# Substitutions in a nanobody against a LuxR-type HTH protein

Target, an HTH luxR-type domain-containing protein from Actinomycetes: MHQSPGAAARSSRPAQSSRPALSSRERQILRHLAEGCTYAGTARRIGISVHTVDGYLRRIRAKTGVHTQAELIRLALMLGL

Starting nanobody (VHH): QVQLQESGGGLVQAGGSLRLSCAASGSISSAIMMGWYRQAPGKQRELVAAINRDGMTLYANSVKGRFTISRDNAANTVYLQMNSLKPEDTAVYYCNVLVKESDDVWVQYWGQGTQVTVSS

Modelled complex:
Amino acid sequence: MHQSPGAAARSSRPAQSSRPALSSRERQILRHLAEGCTYAGTARRIGISVHTVDGYLRRIRAKTGVHTQAELIRLALMLGL
Amino acid sequence: QVQLQESGGGLVQAGGSLRLSCAASGSISSAIMMGWYRQAPGKQRELVAAINRDGMTLYANSVKGRFTISRDNAANTVYLQMNSLKPEDTAVYYCNVLVKESDDVWVQYWGQGTQVTVSS
């Protein structure tokens, strides 16, 4: 373990991180909401429980920073879902 | 790969204005959405504003009517005009770009952040 001479370079290079955005399943859930499906209807069409849909919606809200259903629907439209 | 550089942050008195810029080093023509997030100390990161390829926008309720997002595709830049600033707008502001790399792979890129401090 050793310190590189350039270790103090704090210039504009650090936030090159790319992160996976919404997963395929998260996008599928948003698309159903934008089509007007209820959470129960979404769960039925995907073949998962309503509890699982709620879990995905929590993750979507954390990833996107939007919180209301109206905001999620508008986001889905903006993403072309 | 996309590199993002924010600028325009600083200290401003309440009621003042700032304009944030986010310059991309790579092409943003493939970006499906661009936006600004903010994070104040001890709080979760929240979406402030977003704009898609077609010019549709989304704003947090706390900033509607005061902030305007826009983009300049020729300059590979997105802007946030912040008017009527309030102390609660104090935060680090981050640029975000969402790229569809394939039908199944969506990736987001983040800037380093720029500090905005609104004094009363």

The site has an extended part and a helical part. Binder CDR3 pairs backbone to backbone with target R19 and A21, and its W106 rests against target R27, L79 and L81. CDR1 and CDR2 cover the target helix carrying R74, L75, M78 and L79, while framework residue Y37 meets target T64.

Numbering is sequential along each chain and follows no antibody scheme. All structures and binding outcomes here are computed, and none comes from a measurement. Each mutant is built from and compared with the working design, meaning the best sequence so far.

## N52R/L98I/V105G/Y109L

N52R/L98I/V105G/Y109L is predicted to weaken binding greatly. In the starting nanobody, N52 in CDR2 lies against target M78 and hydrogen-bonds to its backbone, and Y109 in CDR3 rests on target S18. Binder L98 and V105 make little or no contact. The mutant has no reliable bound pose. Arginine may be too long for position 52, but its effect cannot be separated from the others.

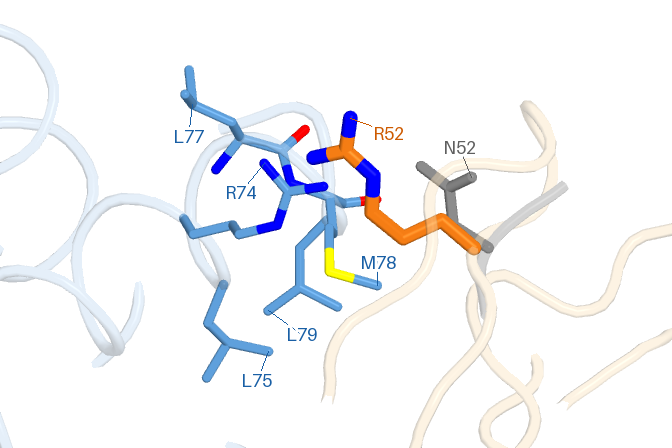
N52R laid onto the earlier pose near target R74, M78 and L79, with the old side chain gray, the new one orange and target residues blue. The close-ups each come from a single predicted structure, whose polar contacts are dashed; the description keeps to bonds found in a majority of the models.

## I32G/D103I/D104L/V107T

With I32G/D103I/D104L/V107T, the modelled interaction gets much weaker. Beforehand, the backbone of binder D103 hydrogen-bonds to target R27, and the other replaced residues only graze the target. The mutant cannot be placed with confidence. Removing acidic CDR3 side chains near an arginine could contribute, as could a glycine loosening CDR1.

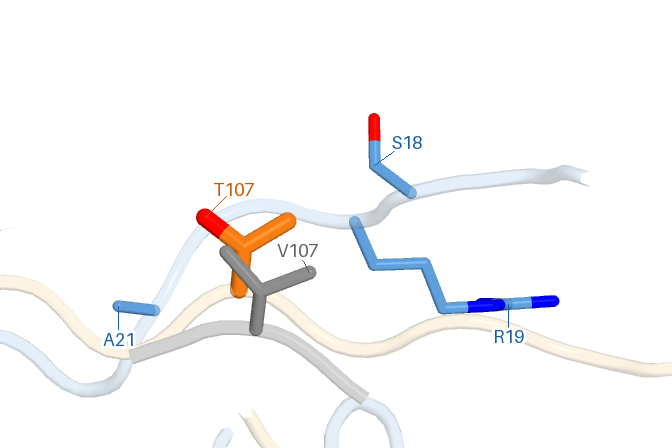
V107T beside target S18, R19 and A21.

## V107M

V107M is predicted to strengthen binding and joins the working design. Valine at this CDR3 position only brushes target S18, R19 and A21, whereas methionine lies along S18, R19 and P20. Its longer, flexible side chain probably reaches a surface of the target strand that the short, branched valine cannot cover.

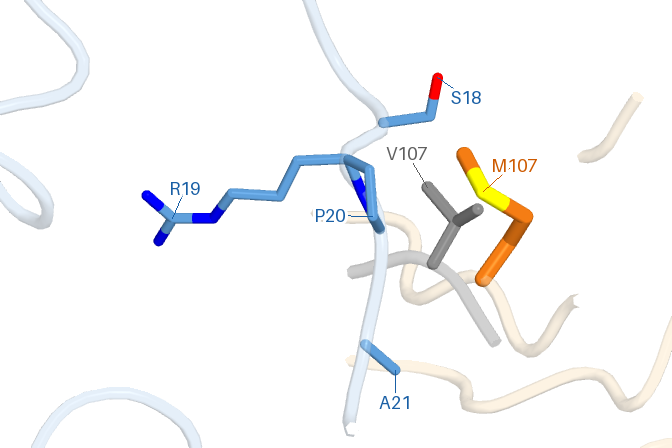
V107M alongside target S18, R19, P20 and A21.

## N52K

N52K weakens the modelled interaction and is not kept. Like asparagine, lysine touches target M78 and hydrogen-bonds to its backbone, so the contacts do not explain the loss. There may be a cost to holding a long, charged side chain in this part of CDR2.

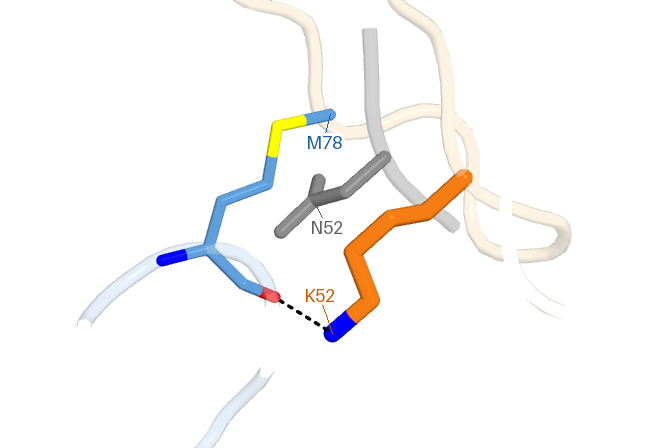
N52K next to target M78.

## W106R

Predicted binding falls sharply with W106R. The CDR3 tryptophan lies against target R27, L79 and L81 while its backbone pairs with target A21, and arginine leaves no dependable pose. The likely reason is that a broad aromatic ring suits the leucines and the aliphatic stem of R27, whereas arginine gives up that surface and brings positive charge toward another arginine.

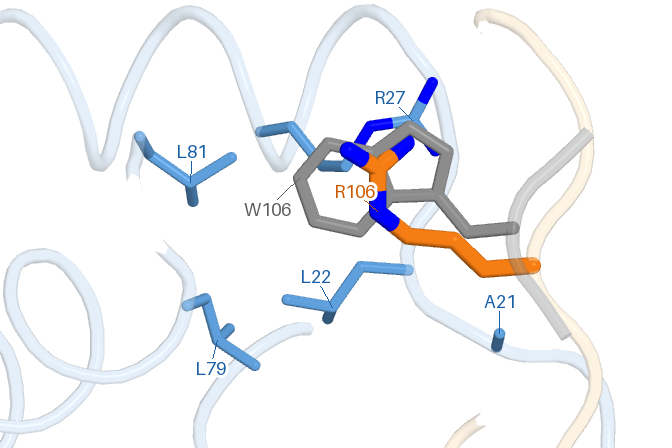
W106R among target A21, L22, R27, L79 and L81.

## N52D

N52D is predicted to weaken binding by a wide margin. Aspartate still touches target M78 but loses the hydrogen bond to its backbone, and a new contact between binder L58 and target E71 does not compensate. Aspartate has nearly the shape of asparagine but lacks the amide NH2. This suggests that the position needs a donor, or tolerates negative charge poorly beside a backbone carbonyl.

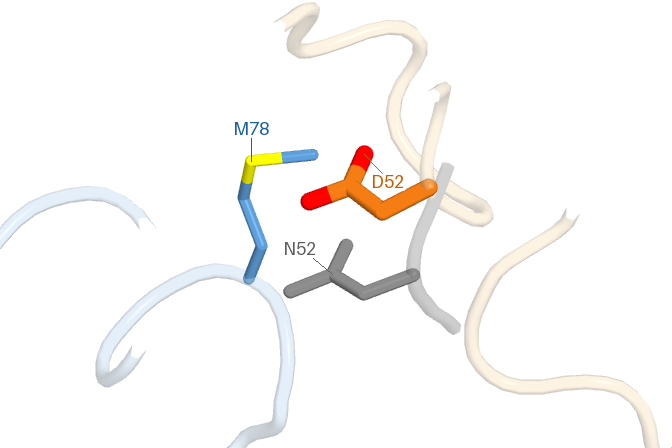
N52D next to target M78.

## I32R/L98I/Q108S

The modelled interaction gets stronger with I32R/L98I/Q108S, and all three substitutions join V107M in the working design. In CDR1, R32 keeps the isoleucine's contact with target L79 and adds a hydrogen bond to its backbone. Arginine is a plausible partner here because the end of a helix exposes carbonyls.

In CDR3, I98 settles against target L79, which leucine hardly reaches. S108 retains the backbone pairing with target R19 and the contact with A21, but gives up glutamine's packing against R19. Any of these changes could account for the gain.

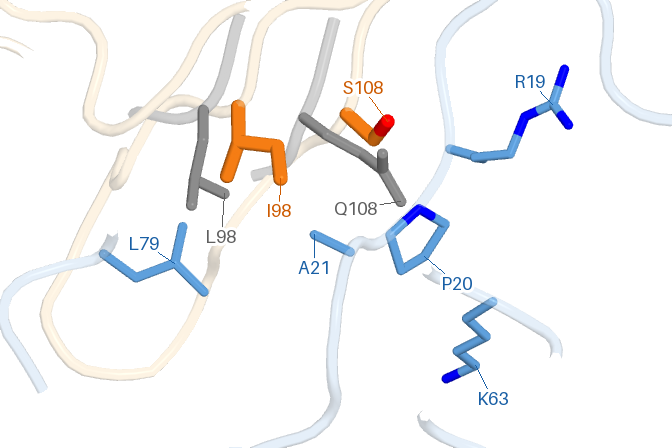
Q108S and L98I with target R19, P20, A21, K63 and L79.

## R32Y/N52D/S108P/Y109A

R32Y/N52D/S108P/Y109A makes the modelled interaction far weaker. The replaced residues contact target L79, M78, R19 and S18 respectively, and no trustworthy pose remains without them. N52D is already damaging alone. Proline also lacks the backbone NH used in strand pairing, so S108P may disrupt the pairing with target R19.

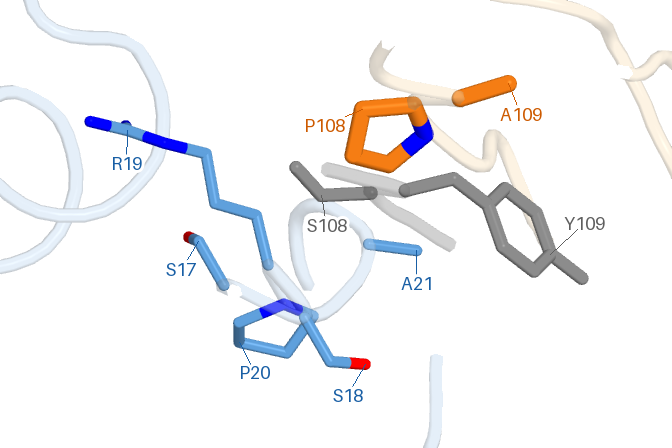
S108P and Y109A along target residues S17 to A21.

## L58V/D104G/M107F

L58V/D104G/M107F is predicted to weaken binding substantially. Binder F107 keeps the contact with target P20 but trades S18 and R19 for P14. G104 stays at the fringe of target R27, while its neighbour D103 loses its backbone hydrogen bond to that residue. In CDR2, V58 keeps target M78 and adds R74.

The lost contacts lie in CDR3, where a rigid ring may follow the target strand poorly and glycine may loosen the loop. Neither effect is isolated.

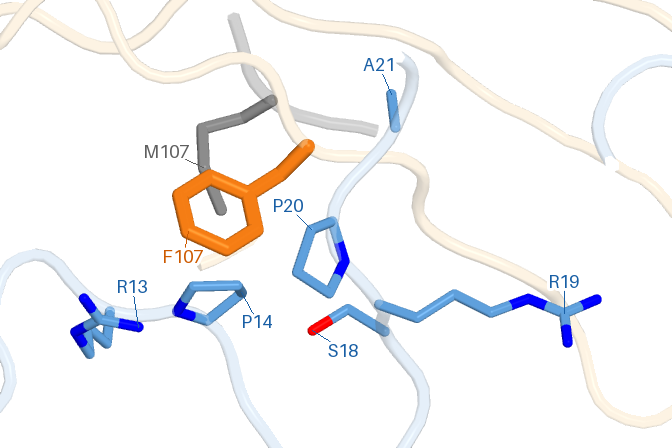
M107F with target R13, P14 and S18 to A21.

## S30G/A31V/M33L/V105L

S30G/A31V/M33L/V105L strengthens predicted binding, and the whole set is carried forward. In CDR1, L33 keeps methionine's contacts with target M78 and L79 but no longer reaches L75. Binder positions 30, 31 and 105 have no lasting target contact before or after.

Elsewhere, binder I98 gains target A21, and R32 stops packing against target L79 while keeping its hydrogen bond. These shifts do not clearly explain the improvement, which may involve loop shape.

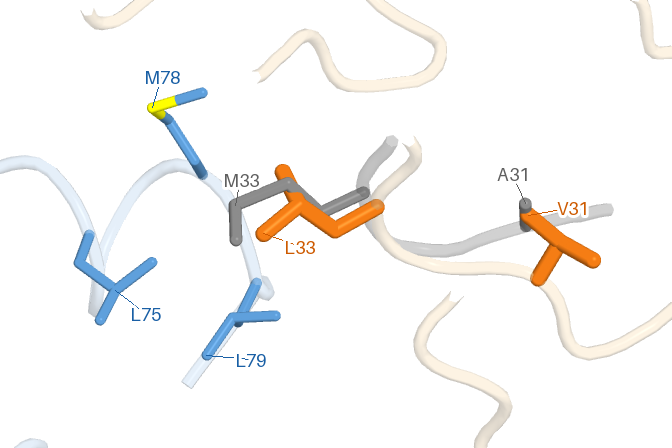
M33L and A31V with target L75, M78 and L79.

## I98F/D103A/Y109S

A large loss of predicted binding follows I98F/D103A/Y109S, all in CDR3. F98 keeps target A21 but leaves L79 for L22 and T64. S109 replaces tyrosine's packing against target S18 with a hydrogen bond, and A103 preserves the backbone bond to target R27. The altered packing at 98 or 109 may be responsible, although the lost charge at 103 could also matter.

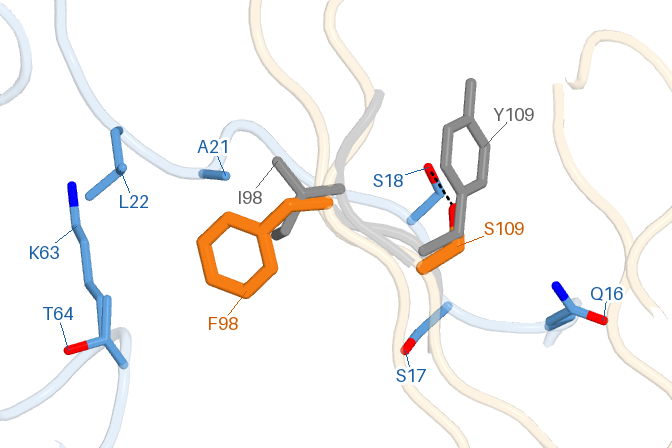
I98F and Y109S with target residues including S18, A21, L22 and T64.

## S29E/R32L/D103E

S29E/R32L/D103E leaves predicted binding about the same, so the working design stays as it is. Binder L32 packs against target L79 in place of arginine's hydrogen bond, and I98 loses its own contact with L79. E103 keeps the backbone bond to target R27, while E29 makes no steady contact. The hydrogen bond from R32 therefore seems replaceable, at least in this combination.

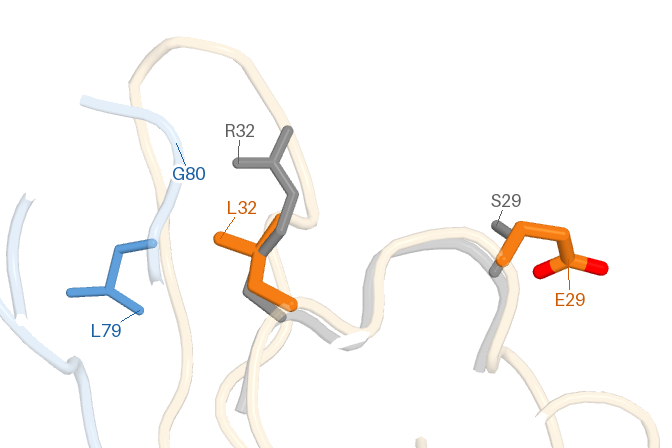
R32L and S29E with target L79 and G80.

## A50M/N52T/M56A/I98Y

The modelled interaction gets weaker with A50M/N52T/M56A/I98Y. In CDR2, M50 gains a contact with target L75, but T52 loses the hydrogen bond to target M78, and A56 gives up methionine's packing against R74 and M78. In CDR3, Y98 touches target A21 and L79 just as isoleucine does. A looser hold around M78 is a reasonable explanation, though no single substitution can be blamed.

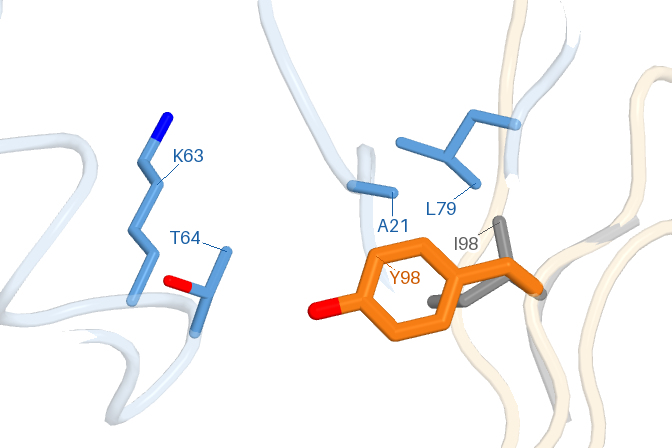
I98Y with target A21, K63, T64 and L79, the old binder laid onto the new pose.

## N52I

N52I is predicted to weaken binding severely. Where asparagine holds target M78 by packing and a hydrogen bond, isoleucine yields no reliable pose. Its side chain cannot donate that bond, and branching close to the backbone may also make it an awkward fit.

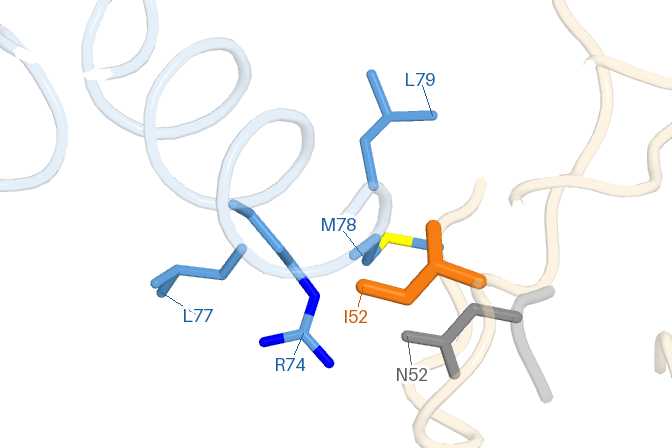
N52I laid onto the earlier pose beside target R74, L77, M78 and L79.

## S108Y

S108Y weakens predicted binding. Tyrosine keeps the backbone pairing with target R19 and the contact with A21. It also packs against target R19 and K63 and hydrogen-bonds to the K63 backbone, and binder R45 no longer sits close to the like-charged R19.

These changes look favorable and do not explain the result. Binder I98 does lose target A21, so the bulky ring may disturb neighbouring CDR3 packing.

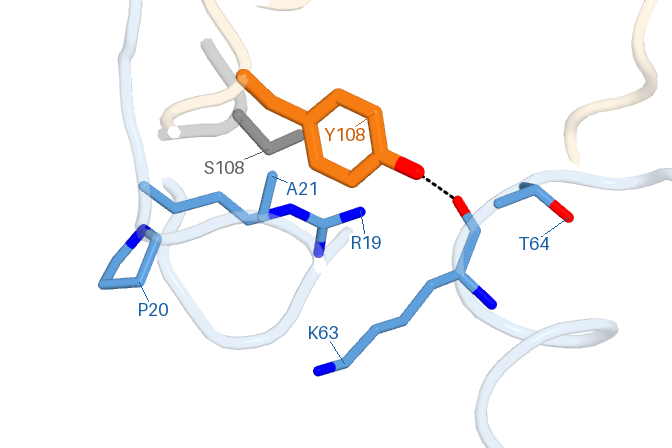
S108Y among target R19, P20, A21, K63 and T64.

## D104N

With D104N the modelled interaction is essentially unchanged, and the substitution is not adopted. Both side chains only skim target R27, and a new contact between binder Q112 and target A15 brings no clear benefit. The negative charge at this CDR3 position appears to contribute little.

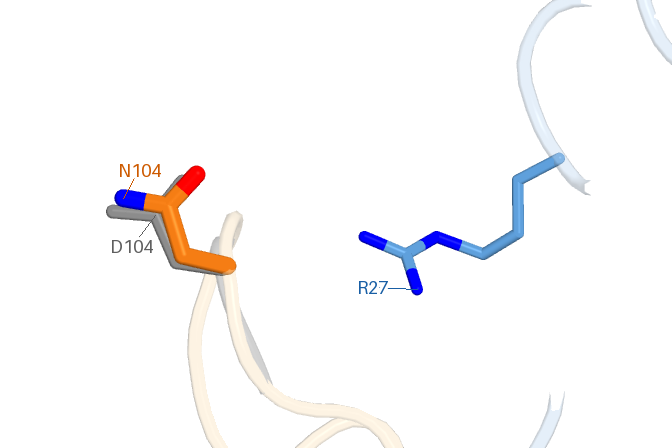
D104N near target R27.

## I51E/N52I/L58M/D103N

I51E/N52I/L58M/D103N greatly weakens the modelled interaction. In the working design, N52 and L58 lie against target M78, I51 only brushes it, and the D103 backbone bonds to target R27. The mutant cannot be positioned reliably. N52I alone has a similar effect, so this result says little about the other substitutions.

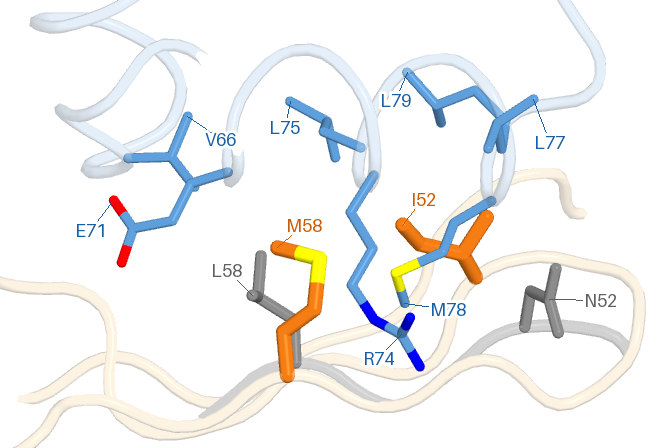
L58M and N52I laid onto the earlier pose, with target residues including E71, R74, L75 and M78.

## N52L

Predicted binding is much weaker with N52L. Leucine is close to asparagine in size and branching, yet it gives no convincing pose. Its side chain cannot hydrogen-bond to the backbone of target M78, which suggests that nonpolar bulk is not enough here, even beside a methionine.

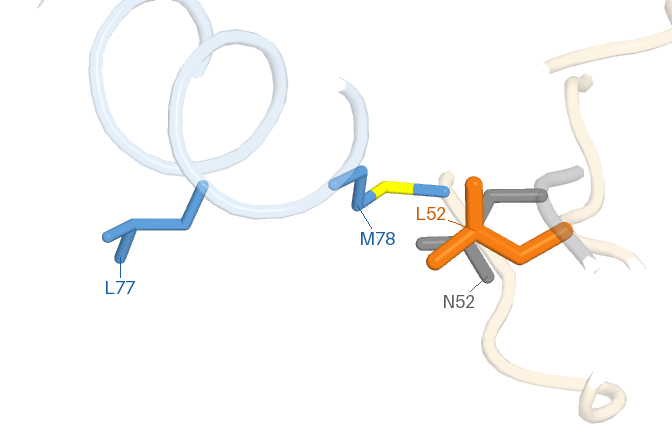
N52L beside target L77 and M78.

## The resulting design

The best design overall carries S30G/A31V/I32R/M33L/L98I/V105L/V107M/Q108S. It is predicted to bind far more strongly than the starting nanobody, and its interface is modelled with confidence.

Final sequence: QVQLQESGGGLVQAGGSLRLSCAASGSISGVRLMGWYRQAPGKQRELVAAINRDGMTLYANSVKGRFTISRDNAANTVYLQMNSLKPEDTAVYYCNVIVKESDDLWMSYWGQGTQVTVSS

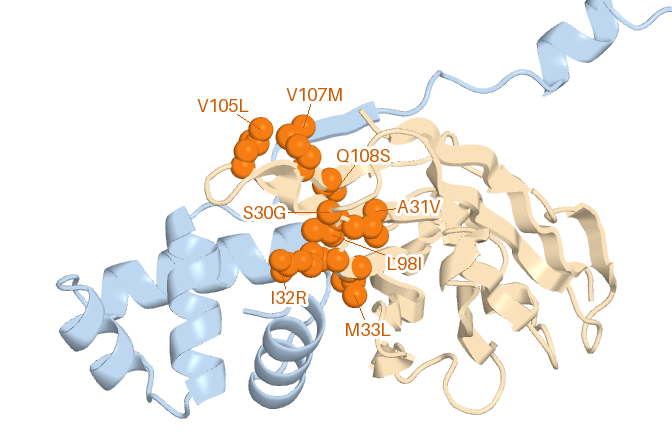
The whole final complex, with the target pale blue, the binder pale orange and side chains that differ from the start as orange spheres.

## What this target wants from a binder

Along the target's extended segment, the predictions favor backbone pairing: binder W106 with target A21, S108 with R19, and W110 with S17. Tryptophan at 106 supplies a broad surface for target R27, L79 and L81. Flexible methionine at 107 follows target S18 to P20 and is the only gain traced to a single substitution. At 108, small serine is favored over tyrosine.

On the helix, the predictions favor asparagine at binder position 52, a compact, neutral donor for the backbone of target M78. Nonpolar L33, M56, L58 and I98 on the binder cover target M78 and L79, though the evidence for these particular side chains comes only from combined substitutions. Binder positions 32 and 104 appear more tolerant.

The predictions argue against arginine at 106 and against charged or purely nonpolar residues at 52. Proline at 108 and aromatic rings at 98 or 107 are also suspect, with less certainty because each appears only alongside other substitutions. Added contacts do not reliably strengthen modelled binding, so the safer changes are those that preserve the strand pairing and the fit around target M78 and L79.